# Two helices on the flank of RutR: a design run read through its contacts

The surface this binder covers runs along a helical face of RutR, a bacterial transcriptional regulator that controls genes for pyrimidine use. It is a mixed surface: a greasy strip of leucine, tyrosine, phenylalanine and methionine, edged by acidic residues on one side and by scattered arginines elsewhere. The binder is a 79-residue minibinder that lays two helices on it. Every structure and every binding outcome here is a computer model's estimate; nothing has been measured at the bench.

Target, RutR: MPLQLYDKEKILDACFDVFSRHGYVNTSTTMLAEAAGISKALIFHHFKSKKELYLSVLDRCIEKGRIEMGFDTLLEHQDFFEAKEKFSVIKFHYYKKNSGLMRIMQEAFYATPDELKMEIQDKYGVLLANNEKEWKRLFKKVPLRKGVDREQAFRLVMLTLDYFDDKFLLELDNNHDLEEAYLRNFLEERKNFLSMIRFGIEKQKEELS

Starting binder: MRRRRRRRRRRRRRSALRRFMKRILKEMIEVLKELIKNMDPKGPDPEHRERVEQYREQLRKILEKLKKMLKQVEKEEKK

Predicted complex (target, then binder):
């Protein structure tokens, strides 16, 4: 009799807790079995390895985040910069409430354990590329000054947004009790910095004269 | 013991994030340099050339700000 779907979800919840607290490298199969309340033999029967179990937990983190943050509807926006700001606000609030998920996502994609690098690239590389493609499509609507290379401008804008988002995640990891005032001030700092770049690359209303 | 492992894991994660942020800043600097280079203020219209140079100068100020930000990230890595 195969493991029940509900039982699998409970096992993965327990493994999520262990991985989010200890990290991939410092988690043993004994720790996973104890947390799940099942034997190592049953874990290996159903999940081939610690690696496969981690990737299953990661899949659930990605799916849960996608659904709960409502990302499927955000890319219906007409304006690139408005969409990016809304997306970041939702993401930051979500990660504040879901710090374990944040830690697993940070480990998987920013501090990837060496033995997972190939599998994570193979499994999630297309997803990341498709996401960037959707943002690039939206960026095509941004009016750029004559002589500004659109690909370079997109790269610069995306890198800028990634830098600030990563800076916020680092601060959230240092102090998970960040107040709304901090988030508001951070988003204003990001907006002001981005405005300097936008002034340099975007067509302005005044250019009609 | 568990407290020691947790502090060590958190330190490794923070160090990795700082290295990633440093790589982003370095790439931003290089992309911005090339973008400014490609905004050539040539052409017969003096007002056009002046406006383009004004925009390039604004982007150079951002470039200097990025260099300062990179220094700050490097300083915090030593802690």
């Amino acid at each position: 009799m195969p493991l029940q779907l509900y039982d699998k979800e409970k096992i993965l919840d327990a493994c999520f807790d262990v991985f989010s607290r200890h990290g991939y490298v410092n988690t043993s199969t004994t720790m996973l079995a104890e947390a799940a309340g099942i034997s190592k033999a049953l874990i290996f029967h159903h999940f081939k390895s610690k690696k496969e179990l981690y990737l299953s937990v990661l899949d659930r983190c990605i799916e849960k985040g996608r659904i709960e943050m409502g990302f499927d509807t955000l890319l219906e926006h007409q304006d690139f910069f408005e969409a990016k700001e809304k997306f970041s606000v939702i993401k930051f609030h979500y990660y504040k409430k879901n710090s374990g998920l944040m830690r697993i996502m940070q480990e998987a994609f920013y501090a990837t354990p060496d033995e997972l690098k190939m599998e994570i690239q193979d499994k999630y590389g297309v997803l990341l590329a498709n996401n960037e493609k959707e943002w690039k499509r939206l960026f095509k609507k941004v009016p750029l000054r004559k002589g500004v290379d659109r690909e370079q401008a997109f790269r610069l804008v995306m890198l800028t947004l990634d830098y600030f988002d990563d800076k916020f995640l680092l601060e959230l990891d240092n102090n998970h009790d960040l107040e709304e005032a901090y988030l508001r001030n951070f988003l204003e700092e990001r907006k002001n910095f981005l405005s300097m770049i936008r002034f340099g690359i975007e067509k302005q209303k005044e250019e009609l004269s | 013991m568990r407290r020691r492992r947790r502090r060590r894991r958190r330190r490794r994660r923070r160090s990795a994030l700082r290295r990633f942020m440093k790589r982003i800043l370095k790439e931003m600097i290089e992309v911005l340099k090339e973008l400014i280079k490609n905004m050539d203020p040539k052409g017969p219209d003096p007002e056009h050339r002046e406006r383009v140079e004004q925009y390039r100068e604004q982007l150079r100020k951002i470039l200097e700000k990025l260099k300062k930000m990179l220094k700050q990230v490097e300083k915090e890595e030593k802690k």

On the target, the greasy strip includes Y110, L156, L159, Y163, F193, M196 and I197. The acids D162, D166 and D173 lie near its helix 1 side, and R145 and R155 supply positive charge. The binder's helix 1 reaches from R9 to N38 across the first part of this surface, and its helix 2 covers the rest from Y55 to M69. The starting binder is the first baseline.

## E27T, E34D and I62T

This design changes two helix 1 acids, E27 and E34, and one helix 2 residue, I62. Binding by the E27T, E34D, I62T variant is predicted to trail that of the baseline by a wide margin. In the baseline, E27 forms a salt bridge with the target's R155 and lies against L159, E34 only grazes Q152, and I62 sits against M196 and I197. The model finds no reliable placement for the variant, so its new contacts cannot be read. A plausible reason is that threonine cannot replace the charge at 27 and offers less greasy surface at 62, though the three changes are not separated. The baseline stays the starting binder.

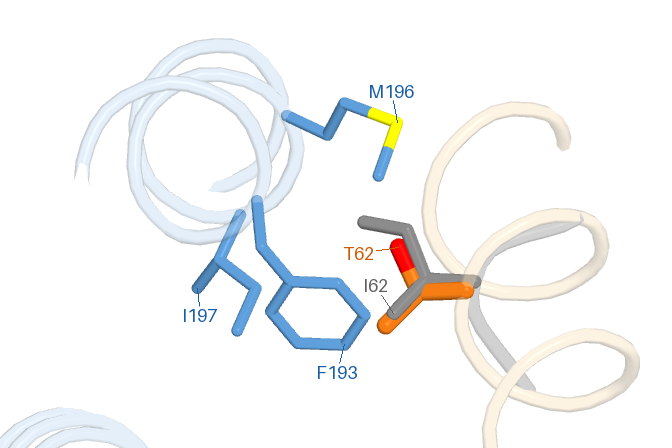
Close-up of I62T laid onto the earlier design's pose, with the old side chain in gray, the new one in orange and the target's F193, M196 and I197 in blue. Dashes in these pictures mark polar contacts in a single prediction; only those that persist from model to model count as bonds in the text.

## F20E and R51M

Here F20, on helix 1, becomes glutamate, and R51, on helix 2, becomes methionine. In this model, the pair appears to leave the binder far better at binding the target. The contacts do not explain why. F20 rests against the target's Y110 and D166, whereas E20 places a negative charge near the negative D166, which should be unfavorable by itself. Position 51 has no lasting target contact before or after. Nearby, L17 gains contact with L169 and M28 with L156, but these are small shifts beside a large predicted gain. Both substitutions are carried forward in the new baseline.

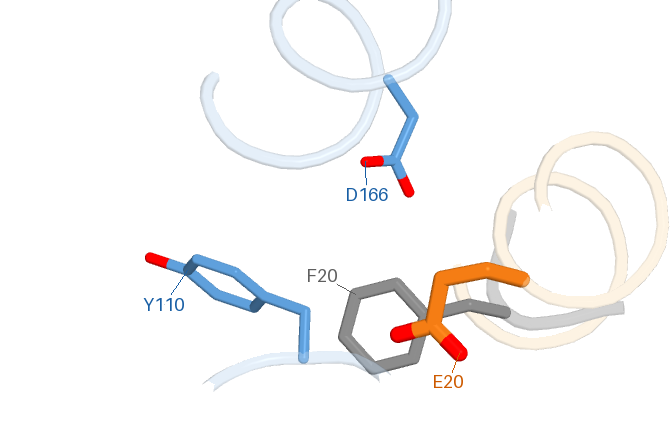
Close-up of F20E with the target's Y110 and D166.

## R9L, I24N and Y55R

This design alters R9 and I24 on helix 1 and Y55 on helix 2. What the trio does, basically, is reduce predicted binding, by a plain margin. L9 keeps the contact R9 has with the target's H22. I24 lies against L159, D162 and Y163; N24 gives that up for a hydrogen bond to D166. At 55, the tyrosine touches R145 and E207 and hydrogen-bonds to E207, while the arginine forms a salt bridge with E207 and hydrogen bonds to the backbone of F199 and E202, but brings its positive charge close to R145. The likeliest cost is the greasy contact lost at 24, perhaps with repulsion at R145, and the new polar contacts evidently do not make up for it. The baseline is unchanged.

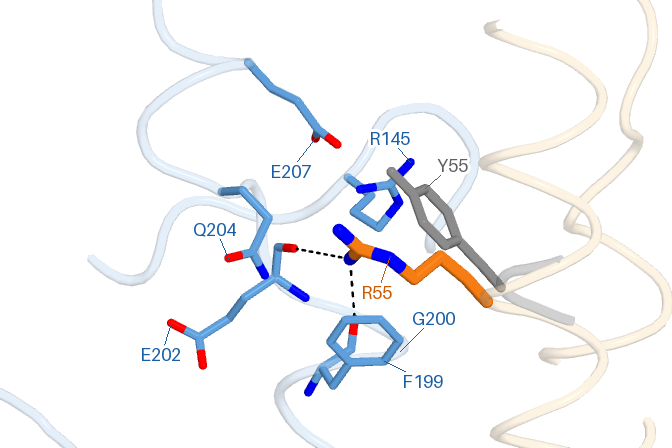
Close-up of Y55R, the old binder laid onto the new pose, with the target's R145, F199, G200, E202, Q204 and E207.

## M28E, V31T and L35N

Three neighboring greasy positions on helix 1 turn polar together. The predicted binding outlook for M28E, V31T and L35N is strongly negative. In the baseline, M28 covers the target's L156, L159 and T160, V31 meets Q152, R155 and L156, and L35 lies against V148, Q152 and A153. No trustworthy pose emerges for the variant. The simplest inference is that a charge and two polar groups suit this largely greasy stretch poorly, although the share of each is unknown. None of the three is kept.

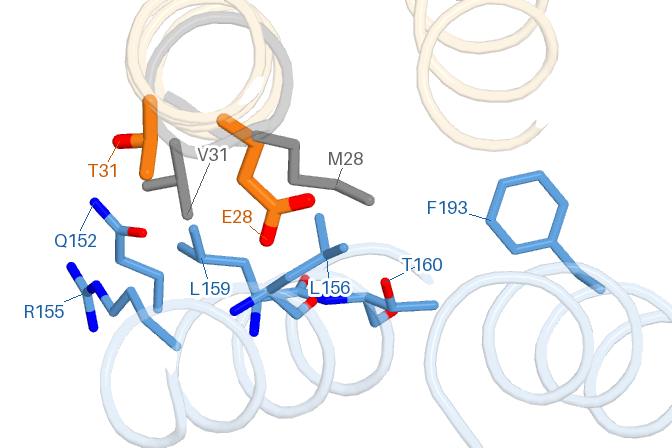
Close-up of M28E and V31T laid onto the earlier design's pose, with the target's Q152, R155, L156, L159, T160 and F193.

## R18V, H48E and M69H

These substitutions fall at R18 on helix 1 and at H48 and M69 on helix 2. Per the model, they probably leave recognition of the target intact. V18 still touches the target's L170, as R18 does. H48 lies against K146, and E48 scarcely reaches it. M69 sits against Y163 and F193, while H69 offers a hydrogen bond to Y163 instead. That exchange of greasy contact for a polar one may roughly balance out. With no predicted gain, the baseline stays as it is.

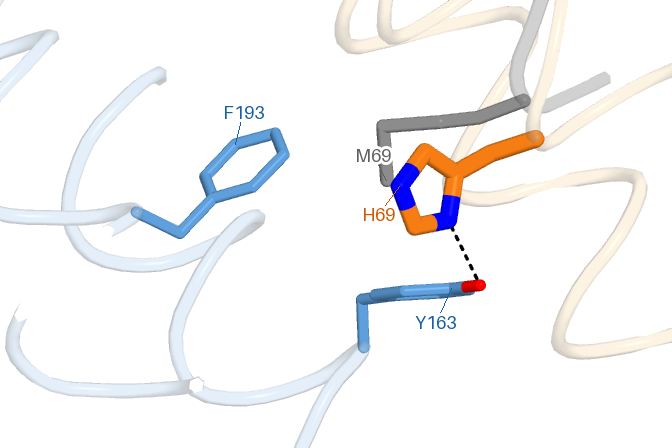
Close-up of M69H with the target's Y163 and F193.

## L35M and K65R

L35, near the end of helix 1, becomes methionine, and K65, on helix 2, becomes arginine. Binding by this variant is predicted to fall far short of the baseline's. Both changes look mild, yet the whole pose shifts. L35 loses its hold on the target's V148, Q152 and A153, K65 loses F193 and M196, and the hydrogen bond from N38 to Q152 disappears. The longer, more flexible methionine may fit less well than leucine, but the pair cannot be untangled. The baseline stands.

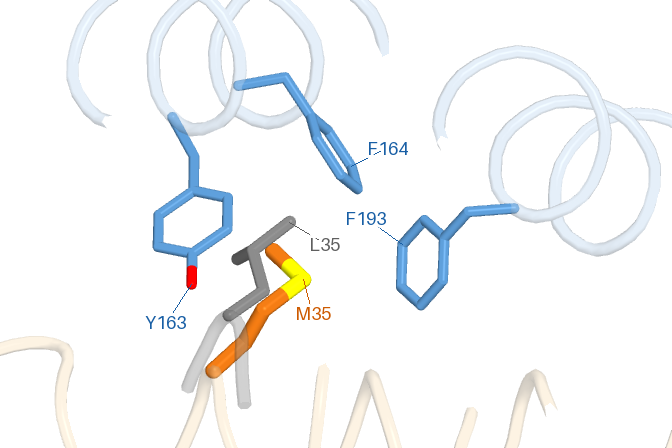
Close-up of L35M, the old binder laid onto the new pose, with the target's Y163, F164 and F193.

## R12H and E20D

Both substitutions are on helix 1, where R12 only skims the target's N26 and E20 faces D166. In this model, R12H with E20D appears to leave the binder far worse at binding the target. H12 makes no lasting contact, and D20 keeps a negative charge beside D166, just as E20 does. M21 loses D166, and L35 loses Q152 and A153. These losses fit the direction of the result, but nothing at the two changed positions accounts for its size. Neither substitution is adopted.

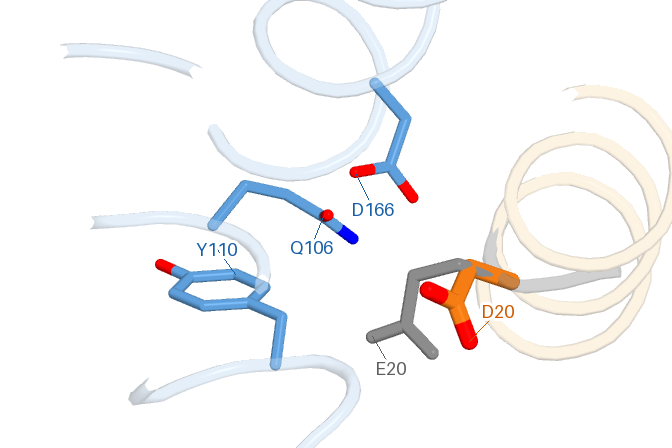
Close-up of E20D with the target's Q106, Y110 and D166.

## L32Q, E34T and L59K

L32 and E34 are on helix 1, and L59 is on helix 2. What this set does, basically, is cut predicted binding sharply. Before the change, L32 and E34 make only marginal contact with the target's L156 and Q152, while L59 rests against G200. No dependable pose is found afterward. Placing a charged lysine where leucine meets the target is a reasonable suspect, but L32Q also removes a greasy side chain. The baseline is retained.

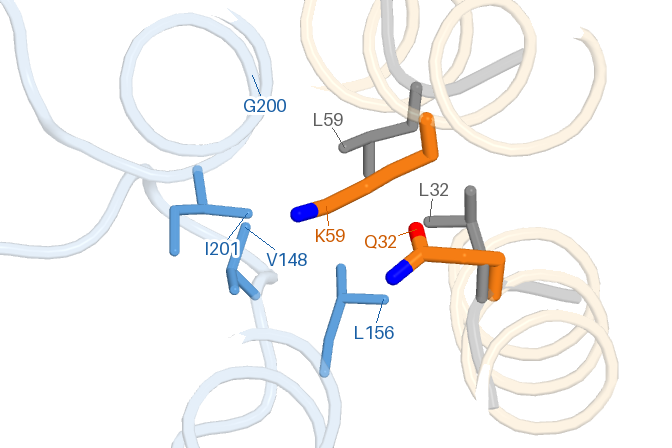
Close-up of L59K and L32Q laid onto the earlier design's pose, with the target's V148, L156, G200 and I201.

## L59F and I62L

Two greasy residues on helix 2 are exchanged for other greasy residues. The predicted binding outlook for L59F with I62L is neutral. F59 reaches the target's I197 and I201 as well as G200, and L62 keeps M196 while trading I197 for F193. Elsewhere, L35 loses V148 and A153. The larger ring's extra contact is probably offset by such losses. The baseline does not move.

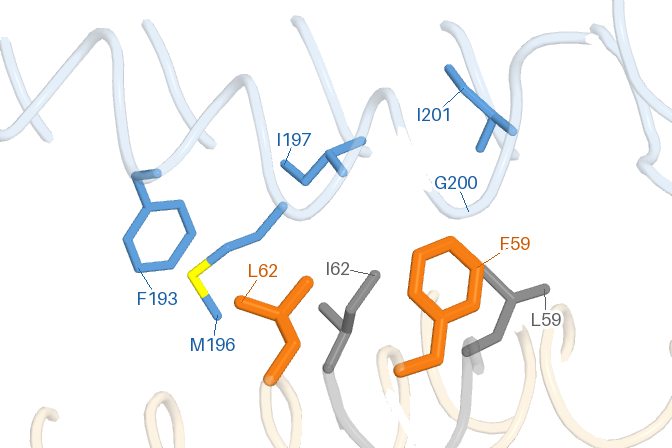
Close-up of L59F and I62L with the target's F193, M196, I197, G200 and I201.

## I62K and K65Y

This design places a lysine at 62 and a tyrosine at 65, both on helix 2. Per the model, the pair probably impairs recognition of the target severely. I62 lies against the target's M196 and I197, and K65 runs along F193 and M196. The variant yields no pose worth reading. A charge at 62 would have to sit among greasy neighbors, which is a likely problem, though K65Y may contribute. The baseline keeps I62 and K65.

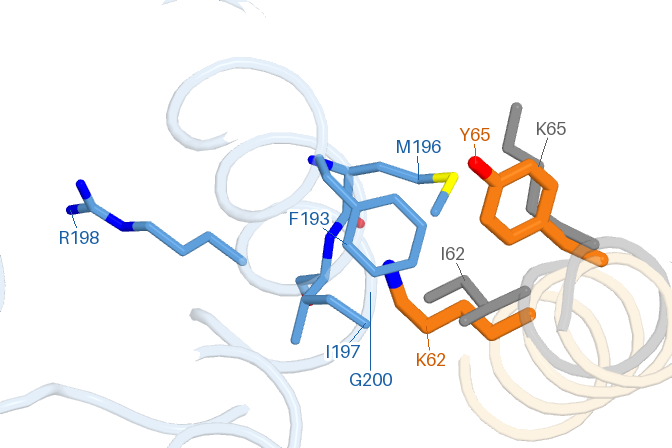
Close-up of I62K and K65Y laid onto the earlier design's pose, with the target's F193, M196, I197, R198 and G200.

## L25A, E27H and M39A

L25 and E27 are on helix 1, and M39 is in the loop that follows. Binding by this variant is predicted to be much weaker than the baseline's. L25 touches the target's Y163, E27 pairs with R155 and touches L159, and M39 rests against G147 and V148. The model again gives no reliable pose. Two side chains are cut back to alanine and the acid facing R155 is lost, so less contact and less charge pairing are both plausible causes. The baseline remains in place.

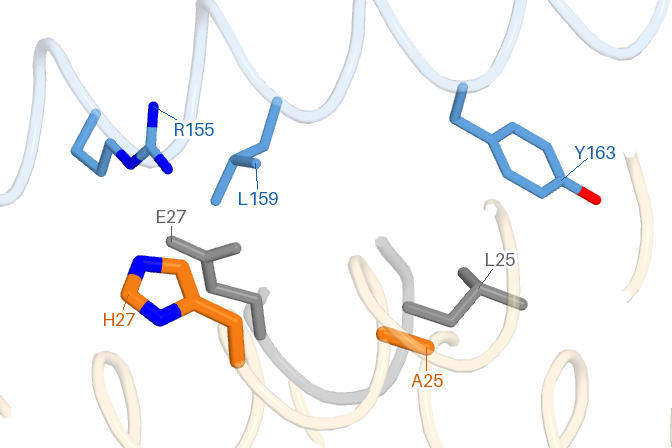
Close-up of E27H and L25A laid onto the earlier design's pose, with the target's R155, L159 and Y163.

## E20S, I24K and I62V

Two helix 1 positions, 20 and 24, change along with 62 on helix 2. In this model, the trio appears to leave the binder better at binding the target, by a plain margin. E20 sets like charge against the target's D166; S20 hydrogen-bonds to D166 and touches Y110. K24 keeps I24's contacts with L159, D162 and Y163 and adds a salt bridge with D166. V62 still covers M196 and I197 and also meets F193. Better charge matching around D166 is the likely reason, although the three substitutions are not tested apart. All three join F20E's successor position and R51M in the new baseline, which now carries S20, K24, M51 and V62.

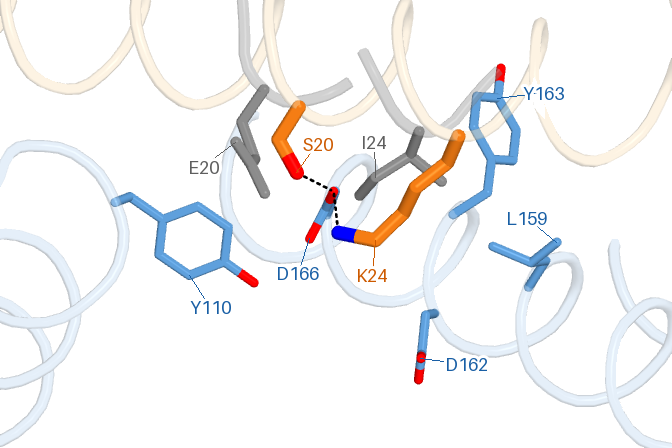
Close-up of I24K and E20S with the target's Y110, L159, D162, Y163 and D166.

## R9S, E34Q and K65E

R9 and E34 are on helix 1, and K65 is on helix 2. What these substitutions do, basically, is leave predicted binding as it was. R9 hydrogen-bonds to the backbone of the target's R21 and H22, but its charge also lies close to R103. S9 does little more than graze the area. Q34 remains marginal at Q152, and E65 keeps F193 but loses M196. Losing R9's bonds may be offset by relief from the repulsion at R103. The baseline is not replaced.

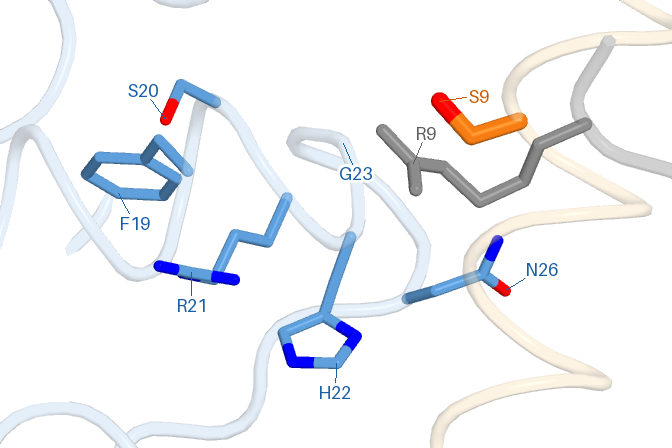
Close-up of R9S with the target's F19, S20, R21, H22, G23 and N26.

## R9L and K61L

R9 changes again, this time to leucine, alongside K61 on helix 2. The predicted binding outlook for R9L with K61L is neutral. L9 retains contact with the target's H22 and G23 but gives up the hydrogen bonds to the backbone of R21 and H22, along with the like charge near R103. Position 61 has no lasting target contact in either form. As with serine, the gain and loss at 9 may cancel. The baseline carries on unaltered.

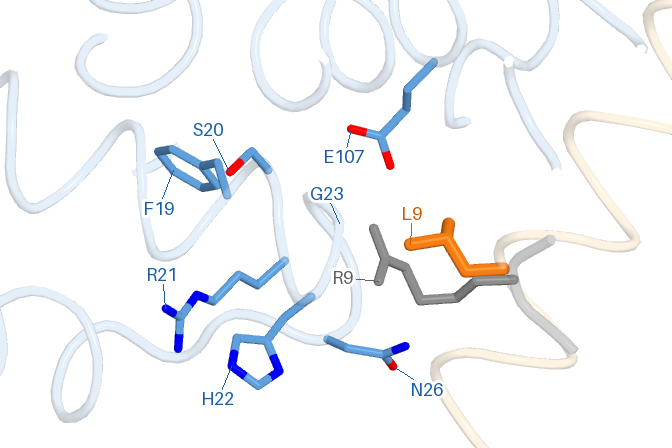
Close-up of R9L with the target's F19, S20, R21, H22, G23, N26 and E107.

## L32Y, E34K and L59I

L32 and E34 on helix 1 change together with L59 on helix 2. Per the model, the set probably impairs recognition of the target, by a plain margin. Y32 still meets the target's L156, and K34 only brushes Q152, as E34 does. I59, however, loses the contact L59 makes with G200 and I201. L35 also lets go of I201, and N38 loses its hydrogen bond to Q152. The branched isoleucine may fit worse than leucine at 59, but the other two changes leave that open. The baseline is kept.

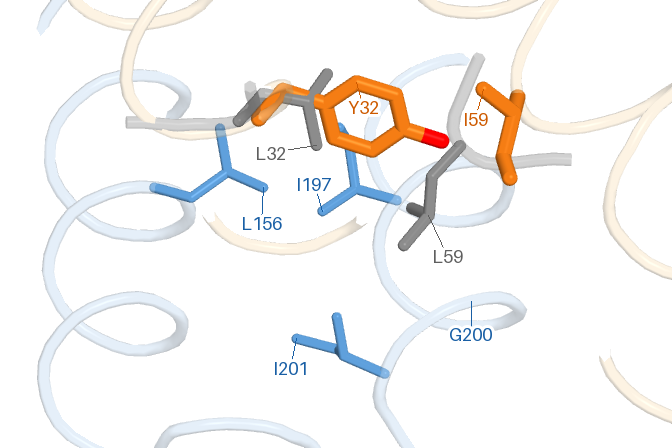
Close-up of L59I and L32Y with the target's L156, I197, G200 and I201.

## The final design

The best design of the run is the starting binder with F20S, I24K, R51M and I62V, and it is predicted to bind far better than the start.

Final binder: MRRRRRRRRRRRRRSALRRSMKRKLKEMIEVLKELIKNMDPKGPDPEHREMVEQYREQLRKVLEKLKKMLKQVEKEEKK

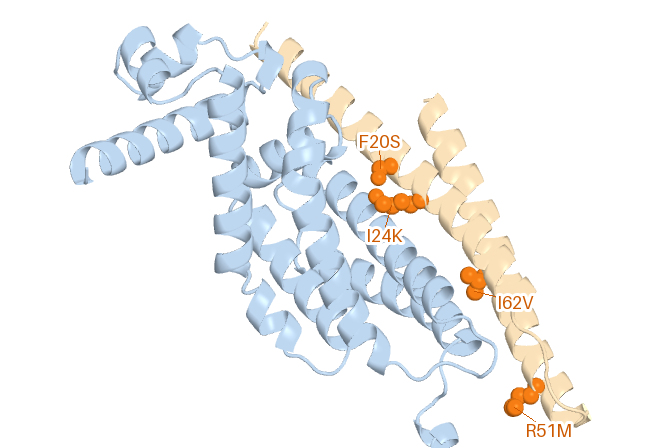
The whole final complex, with the target in pale blue, the binder in pale orange and the side chains that differ from the start shown as orange spheres.

## What this target wants from a binder

The predictions favor a greasy core on helix 1. L25, M28, V31 and L35 cover the strip from Y163 to A153 on the target, and every design that makes any of them smaller or polar is predicted to do far worse, always with other changes present. Even methionine at 35 appears in a poor pair.

Around D166, they favor side chains that answer its negative charge. Lysine at 24 and serine at 20 do so in the final design, while asparagine at 24 appears in a weaker one. Charge is not the whole story, since glutamate at 20 comes with a large gain over phenylalanine that the contacts leave unexplained. R13 adds a salt bridge with D173, though it is never varied.

On helix 2, position 62 wants a greasy side chain against M196 and I197: valine and leucine hold up, while threonine and lysine appear only in designs predicted to do far worse. Position 59 accepts leucine or phenylalanine, with lysine and isoleucine looking riskier. Tyrosine at 55 seems safer than arginine, which crowds R145.

Glutamate at 27 is worth keeping near R155 and L159, since both designs that replace it fare badly, again in company. Position 9 is more forgiving: in the final setting, serine and leucine both hold level with arginine. Above all, avoid placing charge in the greasy strip or acids beside D166 without another reason to expect a gain.